The target is the DUF739 domain-containing protein from Eubacteriales, here perhaps only one domain of it: MNKQLLQSYIVKYDGNQKNLAEALGISLSRLNAKMNCYGGAEFTQSEMAFIKARYGLGDEEFNQIFFANLVS
The binder is a nanobody, numbered sequentially along the chain, and it starts as: QVQLQESGGGLVQAGGSLRLSCVASGRSISDDLMVWFRQAPGKERKFVAAISRTSTLYAESVKGRFTISRDNAKNTVHLQMNSLKPEDTAVYYCHSSSRDDDPEYWGKGTQVTVSS

Folding the sequences together gives this model.
């Protein structure tokens, strides 16, 4: 998962992580754990799909955020 | 064990309506992110609509025709589907994502077929 790229979309569309966390219905600390992979935390398929739809991501942008390091 | 059970699918004429239900057991879903996905034959599963504690969101292809809602007293999420089109034909899946660090859960799916 490309944290920096996701963060750039968060700033653009929601302004901060707190607003995305509120929209997802999770705590800010839970969102932060998922973004940093703390304790194996990961986004669920529903959360990734919600973010994709909320930010209007195409398949390319979505893969760059959530699957960025599959090739390199 | 959390279980999700979808119902309300069936065969309907274009322009008709269906109301899908997703009943959860084993845990309250009142704070969950609940999402409807659909999968047409030979296609990837696609987002349809989502409801969180604070927000609803729709795929552009269903906006204005579908309405997602939650009945916390019955631990149920609904998808009201109006003005149905043949393109809406798919298996519809309910998915639950907990507020806390719980596993995600899928329903078994319910078939929706929209005839011309």
All structures and outcomes below are computed, the outcomes from interface scores, and none has been measured by experiment.

## Step 1: D101->T

The starting nanobody is the current lead. Its D101, in CDR3, forms a salt bridge with the target's R30. The change D101->T swaps that acid for a small, uncharged side chain.

Annotation for D101->T: probably a neutral change, by prediction. The current lead stays as it is. T101 makes only slight contact with R30, so the salt bridge is gone at no visible cost. This suggests that the charge pair adds little on balance here.

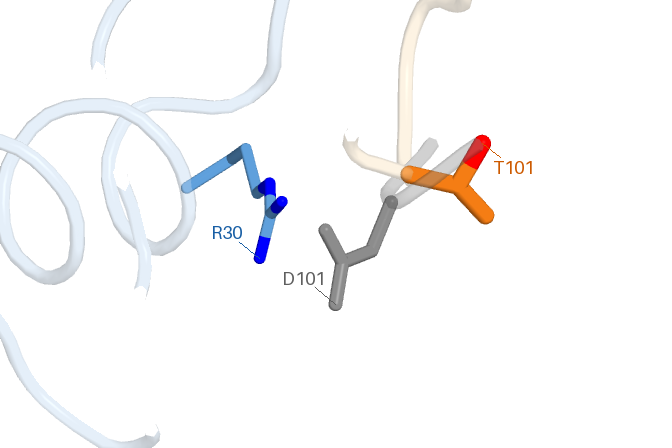
Close-up of D101->T near the target's R30, with the old side chain in gray, the new one in orange and the target in blue. Only one of the repeated predictions is pictured each time, with dashes for its possible hydrogen bonds; the text goes by what most predictions agree on, which may be fewer bonds.

## Step 2: S52->Y

S52 sits in CDR2, where its small side chain hydrogen-bonds to the backbone of the target's A23. The change S52->Y puts a large aromatic ring in its place.

Applied to the current lead, S52->Y is predicted to disfavor binding strongly, and the lead is kept. The model finds no reliable placement for the variant, so there are no new contacts to read. The likely reason is size: tyrosine is far bulkier than the serine that fits here.

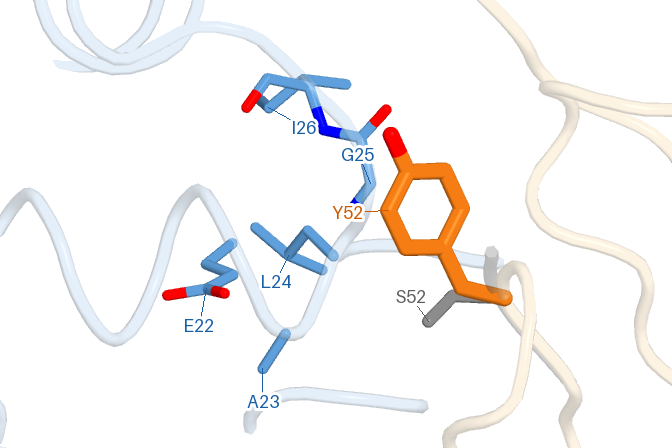
Close-up of S52->Y, laid onto the earlier design's pose, with target residues E22, A23, L24, G25 and I26.

## Step 3: S97->Y and E104->N

Two CDR3 changes come together. S97 hydrogen-bonds to the target's T44 and packs against it. E104 also packs against T44, and its side chain hydrogen-bonds to the backbone of Q45.

Together, S97->Y and E104->N likely disfavor complex formation, with a large predicted loss. The lead does not move. The computed pose is too uncertain to show what Y97 and N104 touch. Bulk at 97 and the lost negative charge at 104 are both plausible causes, and the pair cannot tell them apart.

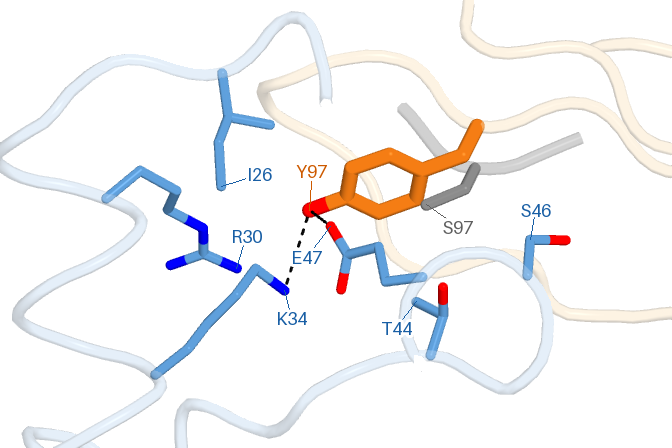
Close-up of S97->Y, with target residues I26, R30, K34, T44, S46 and E47.

## Step 4: S52->D and S55->F

Both changes fall in CDR2. S52 holds its hydrogen bond to the A23 backbone, while S55 lies at the edge of the contact, just reaching the target's A23 and F50. One change adds a negative charge, the other a large aromatic ring.

If I had to sum up S52->D with S55->F in a word, it would be "worse", and by a wide predicted margin. The lead stands. No trustworthy pose emerges. One possible reason is that D52 brings a negative charge close to the target's E22, but F55 may be at fault instead.

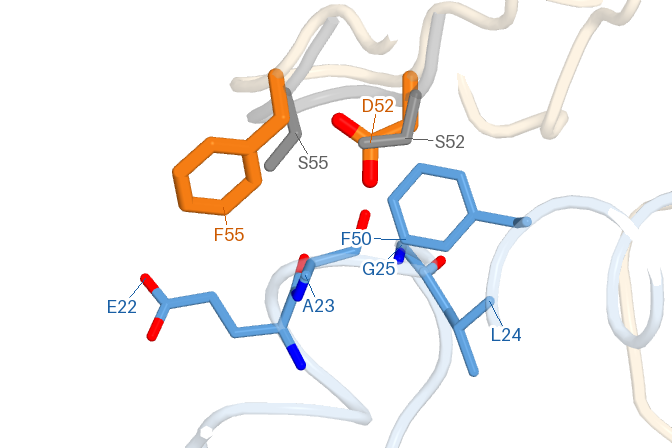
Close-up of S55->F and S52->D, laid onto the earlier design's pose, with target residues E22, A23, L24, G25 and F50.

## Step 5: S97->T and S98->D

S97 is the residue bonded to the target's T44. Its neighbor S98 only grazes I26. The first change adds one methyl group, the second a negative charge.

After S97->T and S98->D, the binder likely binds more loosely, so the lead is unchanged. The predicted loss is plain rather than large. The variant's placement is unclear, and the contacts do not say which change is responsible.

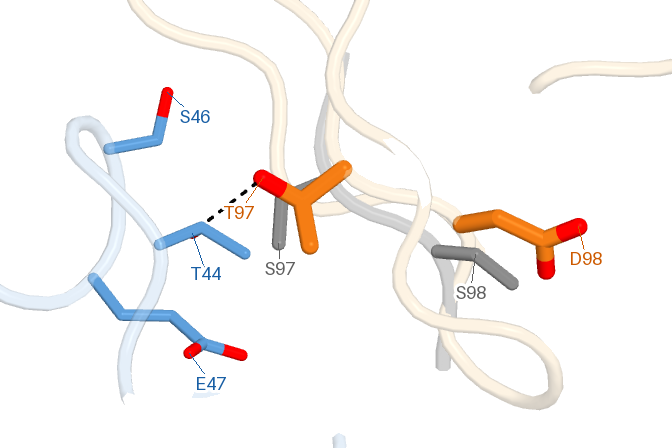
Close-up of S97->T and S98->D, with target residues T44, S46 and E47.

## Step 6: V35->L and L57->D

V35, in CDR1, packs against the target's S46. L57, in CDR2, packs against F50, A53 and R54. The first change lengthens a greasy side chain, and the second replaces one with an acid.

Annotation for V35->L with L57->D: probably a worse binder, by prediction. The lead is retained. The modelled pose is not dependable. L57->D looks the likelier problem, since a charged group suits the nonpolar surface of F50 and A53 poorly, but V35->L is not tested alone.

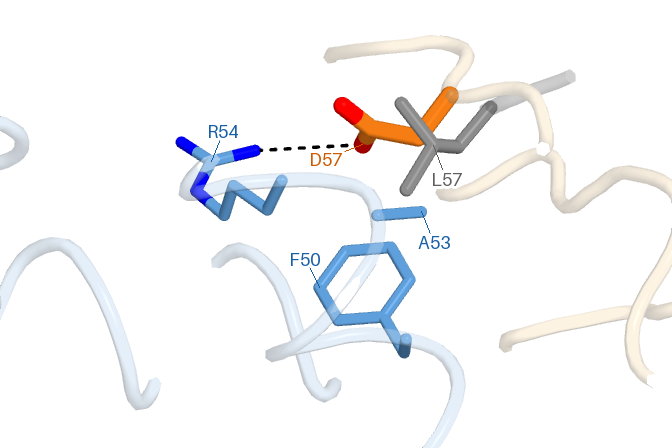
Close-up of L57->D, with target residues F50, A53 and R54.

## Step 7: T54->I and S97->R

T54, in CDR2, hydrogen-bonds through its side chain to the backbone of the target's E22. S97 again holds T44. The changes put a greasy side chain at 54 and a long, positive one at 97.

Applied to the current lead, T54->I plus S97->R is predicted to disfavor binding strongly. The lead remains. The new side chains have no settled position in the model. Isoleucine's side chain cannot hydrogen-bond, which may account for part of the loss, while R97 may account for the rest.

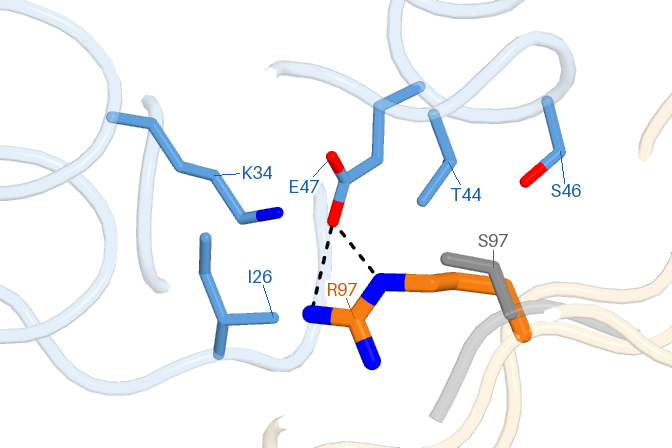
Close-up of S97->R, with target residues I26, K34, T44, S46 and E47.

## Step 8: S55->T

S55 returns, this time alone. In the current lead it makes only light contact with the target's A23 and F50. Threonine is slightly larger and still polar.

S55->T likely leaves complex formation unaffected, according to the prediction, and the lead is not replaced. T55 now packs against F50. That modest extra contact apparently does not amount to a gain by itself.

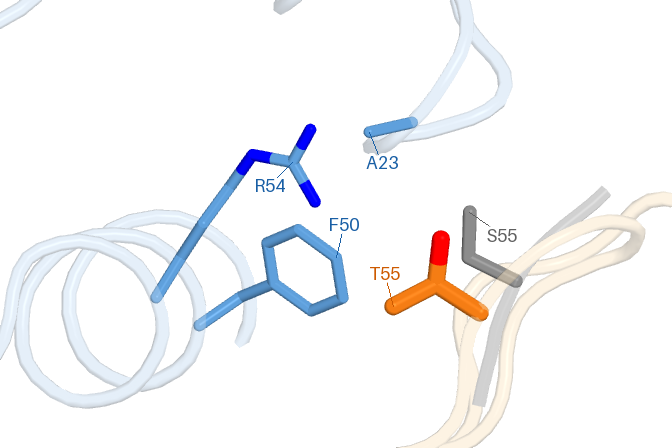
Close-up of S55->T, with target residues A23, F50 and R54.

## Step 9: S55->I and H95->S

S55 is still the light toucher of A23 and F50. H95, in CDR3, both hydrogen-bonds to the target's S46 and packs against it. Here 55 becomes greasy and branched, and 95 becomes small.

If I had to sum up S55->I with H95->S in a word, it would be "better", and by a large predicted margin. This double variant becomes the current lead. I55 packs against F50, S95 keeps the hydrogen bond to S46, and E104 gains one to the S46 backbone. A greasy side chain suits F50, but the share owed to H95->S is unknown.

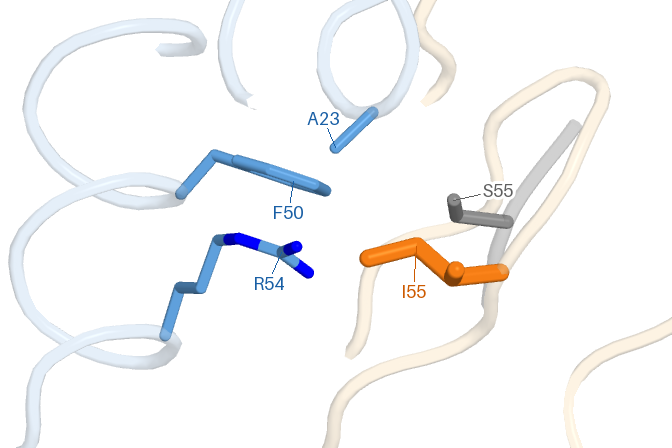
Close-up of S55->I, with target residues A23, F50 and R54.

## Step 10: S98->D and R99->K

Both residues are in CDR3 and both touch the target lightly: S98 reaches I26, and R99 reaches G25, I26, S27 and R30. One change adds an acid, while the other keeps a positive charge.

After S98->D and R99->K, the binder likely binds as before, and the lead carries on unchanged. D98 has no lasting contact, K99 still brushes G25, I26 and R30, and T54 regains a hydrogen bond to the E22 backbone. Keeping the charge at 99 may be why so little shifts.

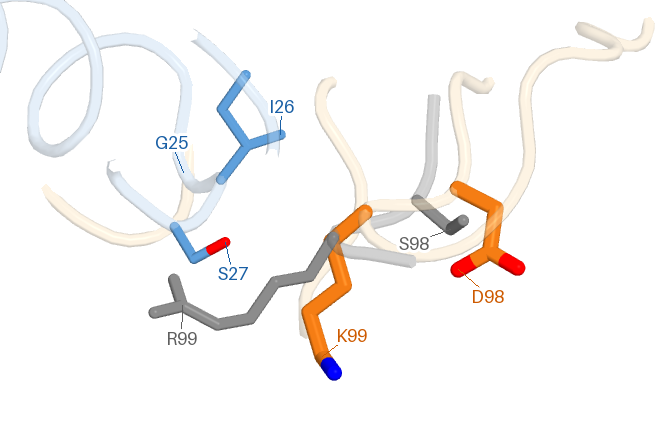
Close-up of R99->K and S98->D, with target residues G25, I26 and S27.

## Step 11: D31->T and R99->S

D31, in CDR1, skims the target's G25. R99 makes its light contacts with G25, I26, S27 and R30. Both changes remove a charge.

Annotation for D31->T with R99->S: probably a better binder, by prediction. It takes over as the current lead. T31 keeps no steady contact, while S99 packs against I26. Removing a positive charge near the target's own R30 may help, though D31->T could also contribute.

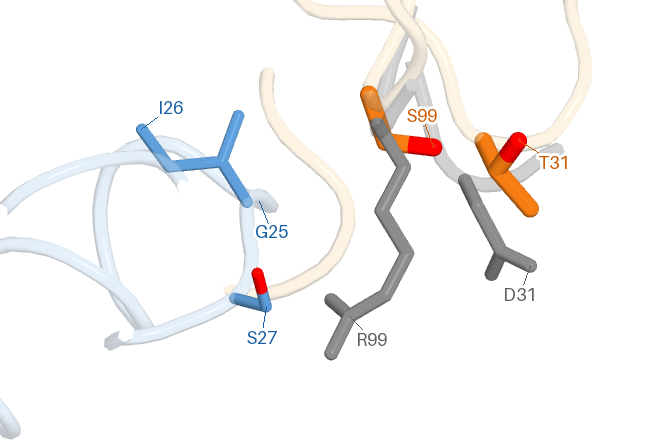
Close-up of R99->S and D31->T, with target residues G25, I26 and S27.

## Step 12: L33->F and L57->G

L33, in CDR1, packs against the target's S46, E47 and F50. L57 packs against F50, A53 and R54. One change enlarges a side chain, and the other removes one entirely.

Applied to the current lead, L33->F plus L57->G is predicted to disfavor binding strongly, so the lead holds. The model cannot place the variant with confidence. Glycine has no side chain to cover F50 and A53, a likely part of the loss, but the effect of F33 is not separated.

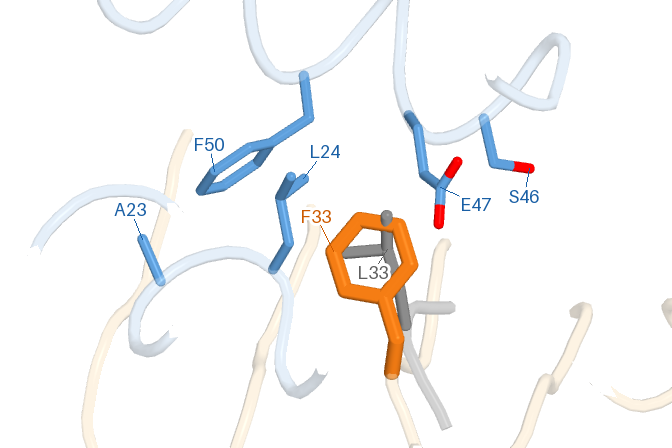
Close-up of L33->F, with target residues A23, L24, S46, E47 and F50.

## Step 13: P103->D

P103 lies in CDR3 between D102 and E104, with no steady contact of its own. The change P103->D trades a rigid residue for a flexible, negatively charged one.

P103->D likely favors complex formation, a plain predicted gain, and the variant becomes the current lead. D103 itself only brushes T44. The larger differences are nearby: D102 gains a salt bridge with the target's K34 and packs against A41, and T54 packs against E22. Losing proline's rigidity may let D102 settle better.

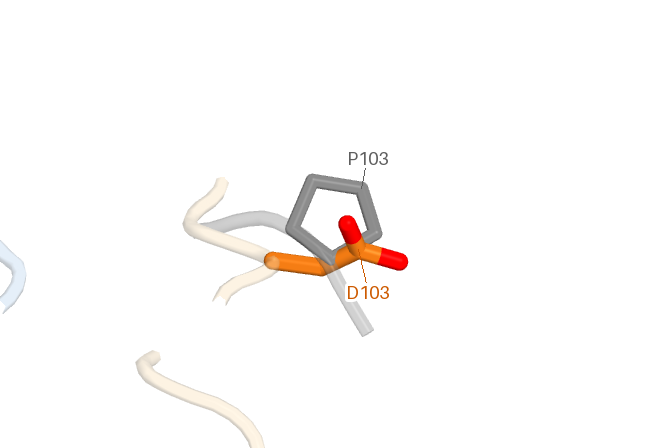
Close-up of P103->D, where no target residue is close enough to be drawn.

## Step 14: L33->R and I55->D

L33 still packs against S46, E47 and F50. I55 now packs against A23 and F50. Both changes replace a greasy side chain with a charged one.

If I had to sum up L33->R with I55->D in a word, it would be "worse", by a wide predicted margin. The lead is untouched. No firm pose results. Charges fit poorly against F50, which both old residues cover, so either change could do the damage.

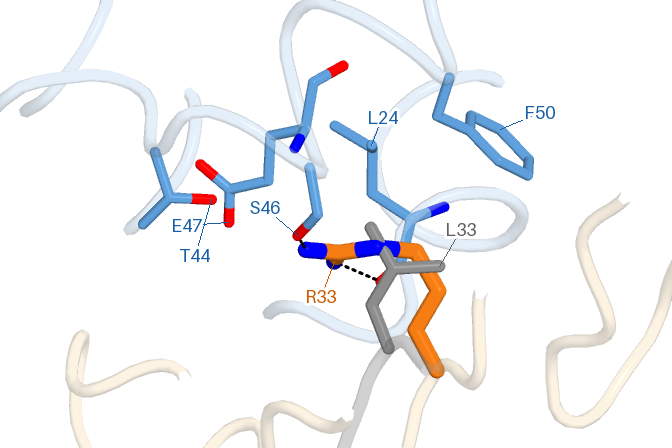
Close-up of L33->R, with target residues L24, T44, S46, E47 and F50.

## Step 15: S52->R and D102->Y

S52 hydrogen-bonds to the A23 backbone and packs against L24. D102 forms salt bridges with the target's R30 and K34, packs against A41 and E42, and hydrogen-bonds to the E42 backbone. The changes make 52 long and positive, and 102 aromatic and uncharged.

After S52->R and D102->Y, the binder likely binds much more loosely, and the lead survives. The variant's interface is not resolved. Tyrosine cannot form D102's salt bridges, which probably matters, but R52 is also far larger than serine.

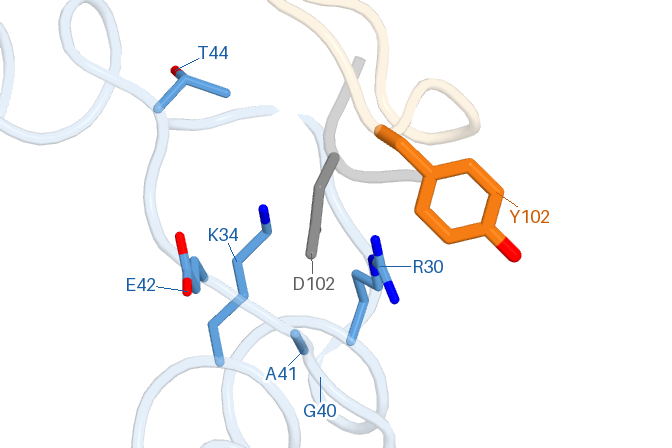
Close-up of D102->Y, with target residues R30, K34, G40, A41, E42 and T44.

## Step 16: S99->R

S99 makes slight contact with the target's G25, I26 and R30. The change S99->R restores the arginine of the starting design, now alone and in the newer background.

Annotation for S99->R: probably a worse binder, by prediction. Serine stays in the lead. R99 brushes the same three residues, so the contacts explain little. A positive charge close to R30 is a plausible cost. The result also suggests that serine at 99 supplies at least part of the gain in Step 11.

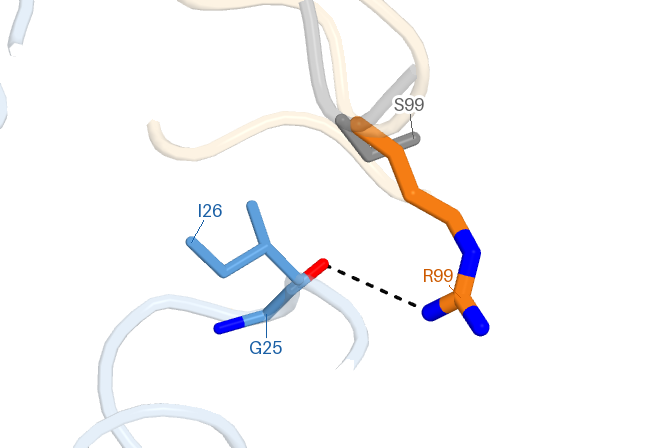
Close-up of S99->R, with target residues G25 and I26.

## Step 17: L33->I and L57->A

L33 packs against S46, E47 and F50, and L57 against F50, A53 and R54. Both replacements stay nonpolar: isoleucine carries its branch in a different place, and alanine is much smaller.

Applied to the current lead, L33->I plus L57->A is predicted to disfavor binding strongly, and the lead persists. The new pose is not reliable. Being greasy is apparently not enough. Alanine's small size probably leaves F50 and A53 less covered, with the part played by I33 unknown.

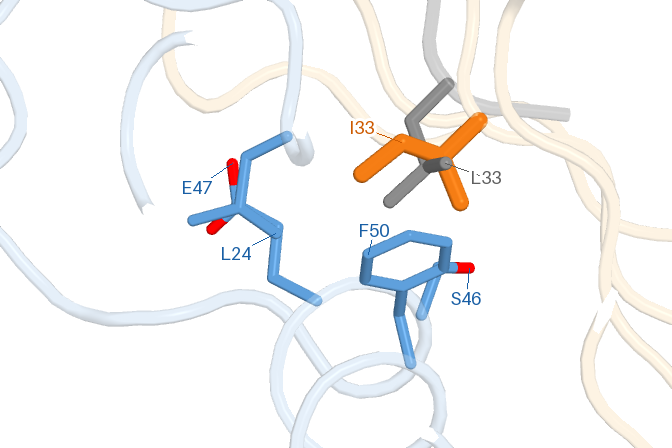
Close-up of L33->I, with target residues L24, S46, E47 and F50.

## Step 18: L57->I and S98->N

L57 covers F50, A53 and R54, while S98 now just meets the target's E47. One change reshapes a greasy side chain, and the other enlarges a polar one.

Together, L57->I and S98->N likely disfavor complex formation, a plain predicted loss, so the lead is kept. I57 packs against the same three residues, and N98 has no steady contact. Elsewhere, the binder's A50 loses its packing on F50, and the binder's E44 comes near the target's D59. Those two like charges may add to the cost.

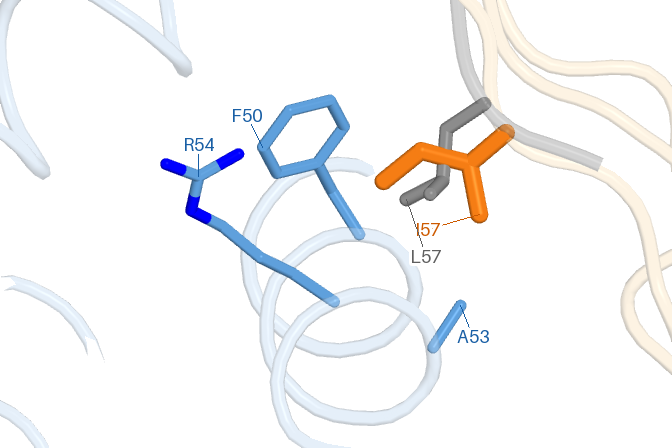
Close-up of L57->I, with target residues F50, A53 and R54.

## Step 19: S97->R and S98->R

S97 hydrogen-bonds to T44 and packs against it, and S98 lightly meets E47. Both changes install long, positive side chains.

If I had to sum up S97->R with S98->R in a word, it would be "worse", by a large predicted margin. The lead does not change. R97 does form a salt bridge with the target's E47 and a hydrogen bond to the L24 backbone, but R98 finds no steady partner. Packing is lost where T54 meets E22, I55 meets A23 and D102 meets A41. The new salt bridge probably does not repay those losses.

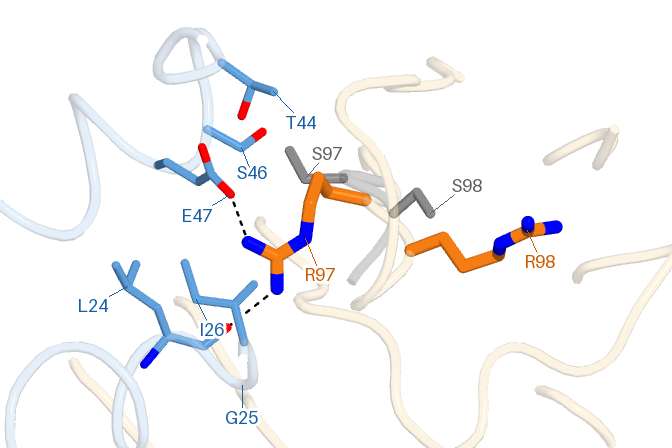
Close-up of S97->R and S98->R, with target residues L24, G25, I26, T44, S46 and E47.

The best design overall is therefore the lead from Step 13. It carries D31->T, S55->I, H95->S, R99->S and P103->D, and is predicted to be far better than the start: QVQLQESGGGLVQAGGSLRLSCVASGRSISTDLMVWFRQAPGKERKFVAAISRTITLYAESVKGRFTISRDNAKNTVHLQMNSLKPEDTAVYYCSSSSSDDDDEYWGKGTQVTVSS

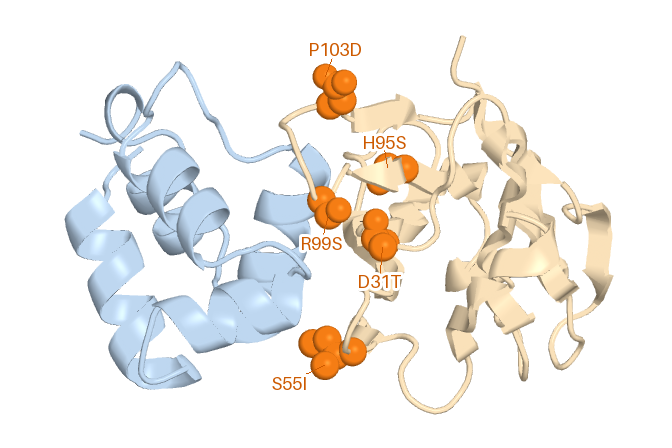
The whole final complex, with the target in pale blue, the binder in pale orange and the side chains that differ from the start as orange spheres.

## What this target wants from a binder

The predictions favor a greasy center around the target's F50 and A53. L33, I55 and L57 carry much of it, with V35, A50, F37 and F47 alongside. Every replacement tried at 33 or 57 loses, even nonpolar ones, though always with a partner change. At 55, isoleucine is part of the largest gain, threonine alone is neutral, and the pairs containing phenylalanine or aspartate fail.

Around this center, the predictions favor small polar side chains. S52 has the clearest case, because tyrosine there fails alone. S97 suits T44, and tyrosine, threonine and arginine all lose there, each in a pair. S95 keeps the bond to S46, and T54 reaches the backbone of E22 and A23, though its one replacement is tested only in a pair.

Acids are favored where they meet a partner: D102 beside R30 and K34, and E104 beside T44, Q45 and S46. Both are replaced only in pairs, so their separate worth is uncertain. Not every salt bridge counts, since D101 gives one up at no predicted cost. Aspartate is favored over proline at 103, and serine over arginine at 99.

What to avoid, on these predictions, is bulk at 52, charge against F50, and extra positive charge near R30. Positions 31 and 98 remain open.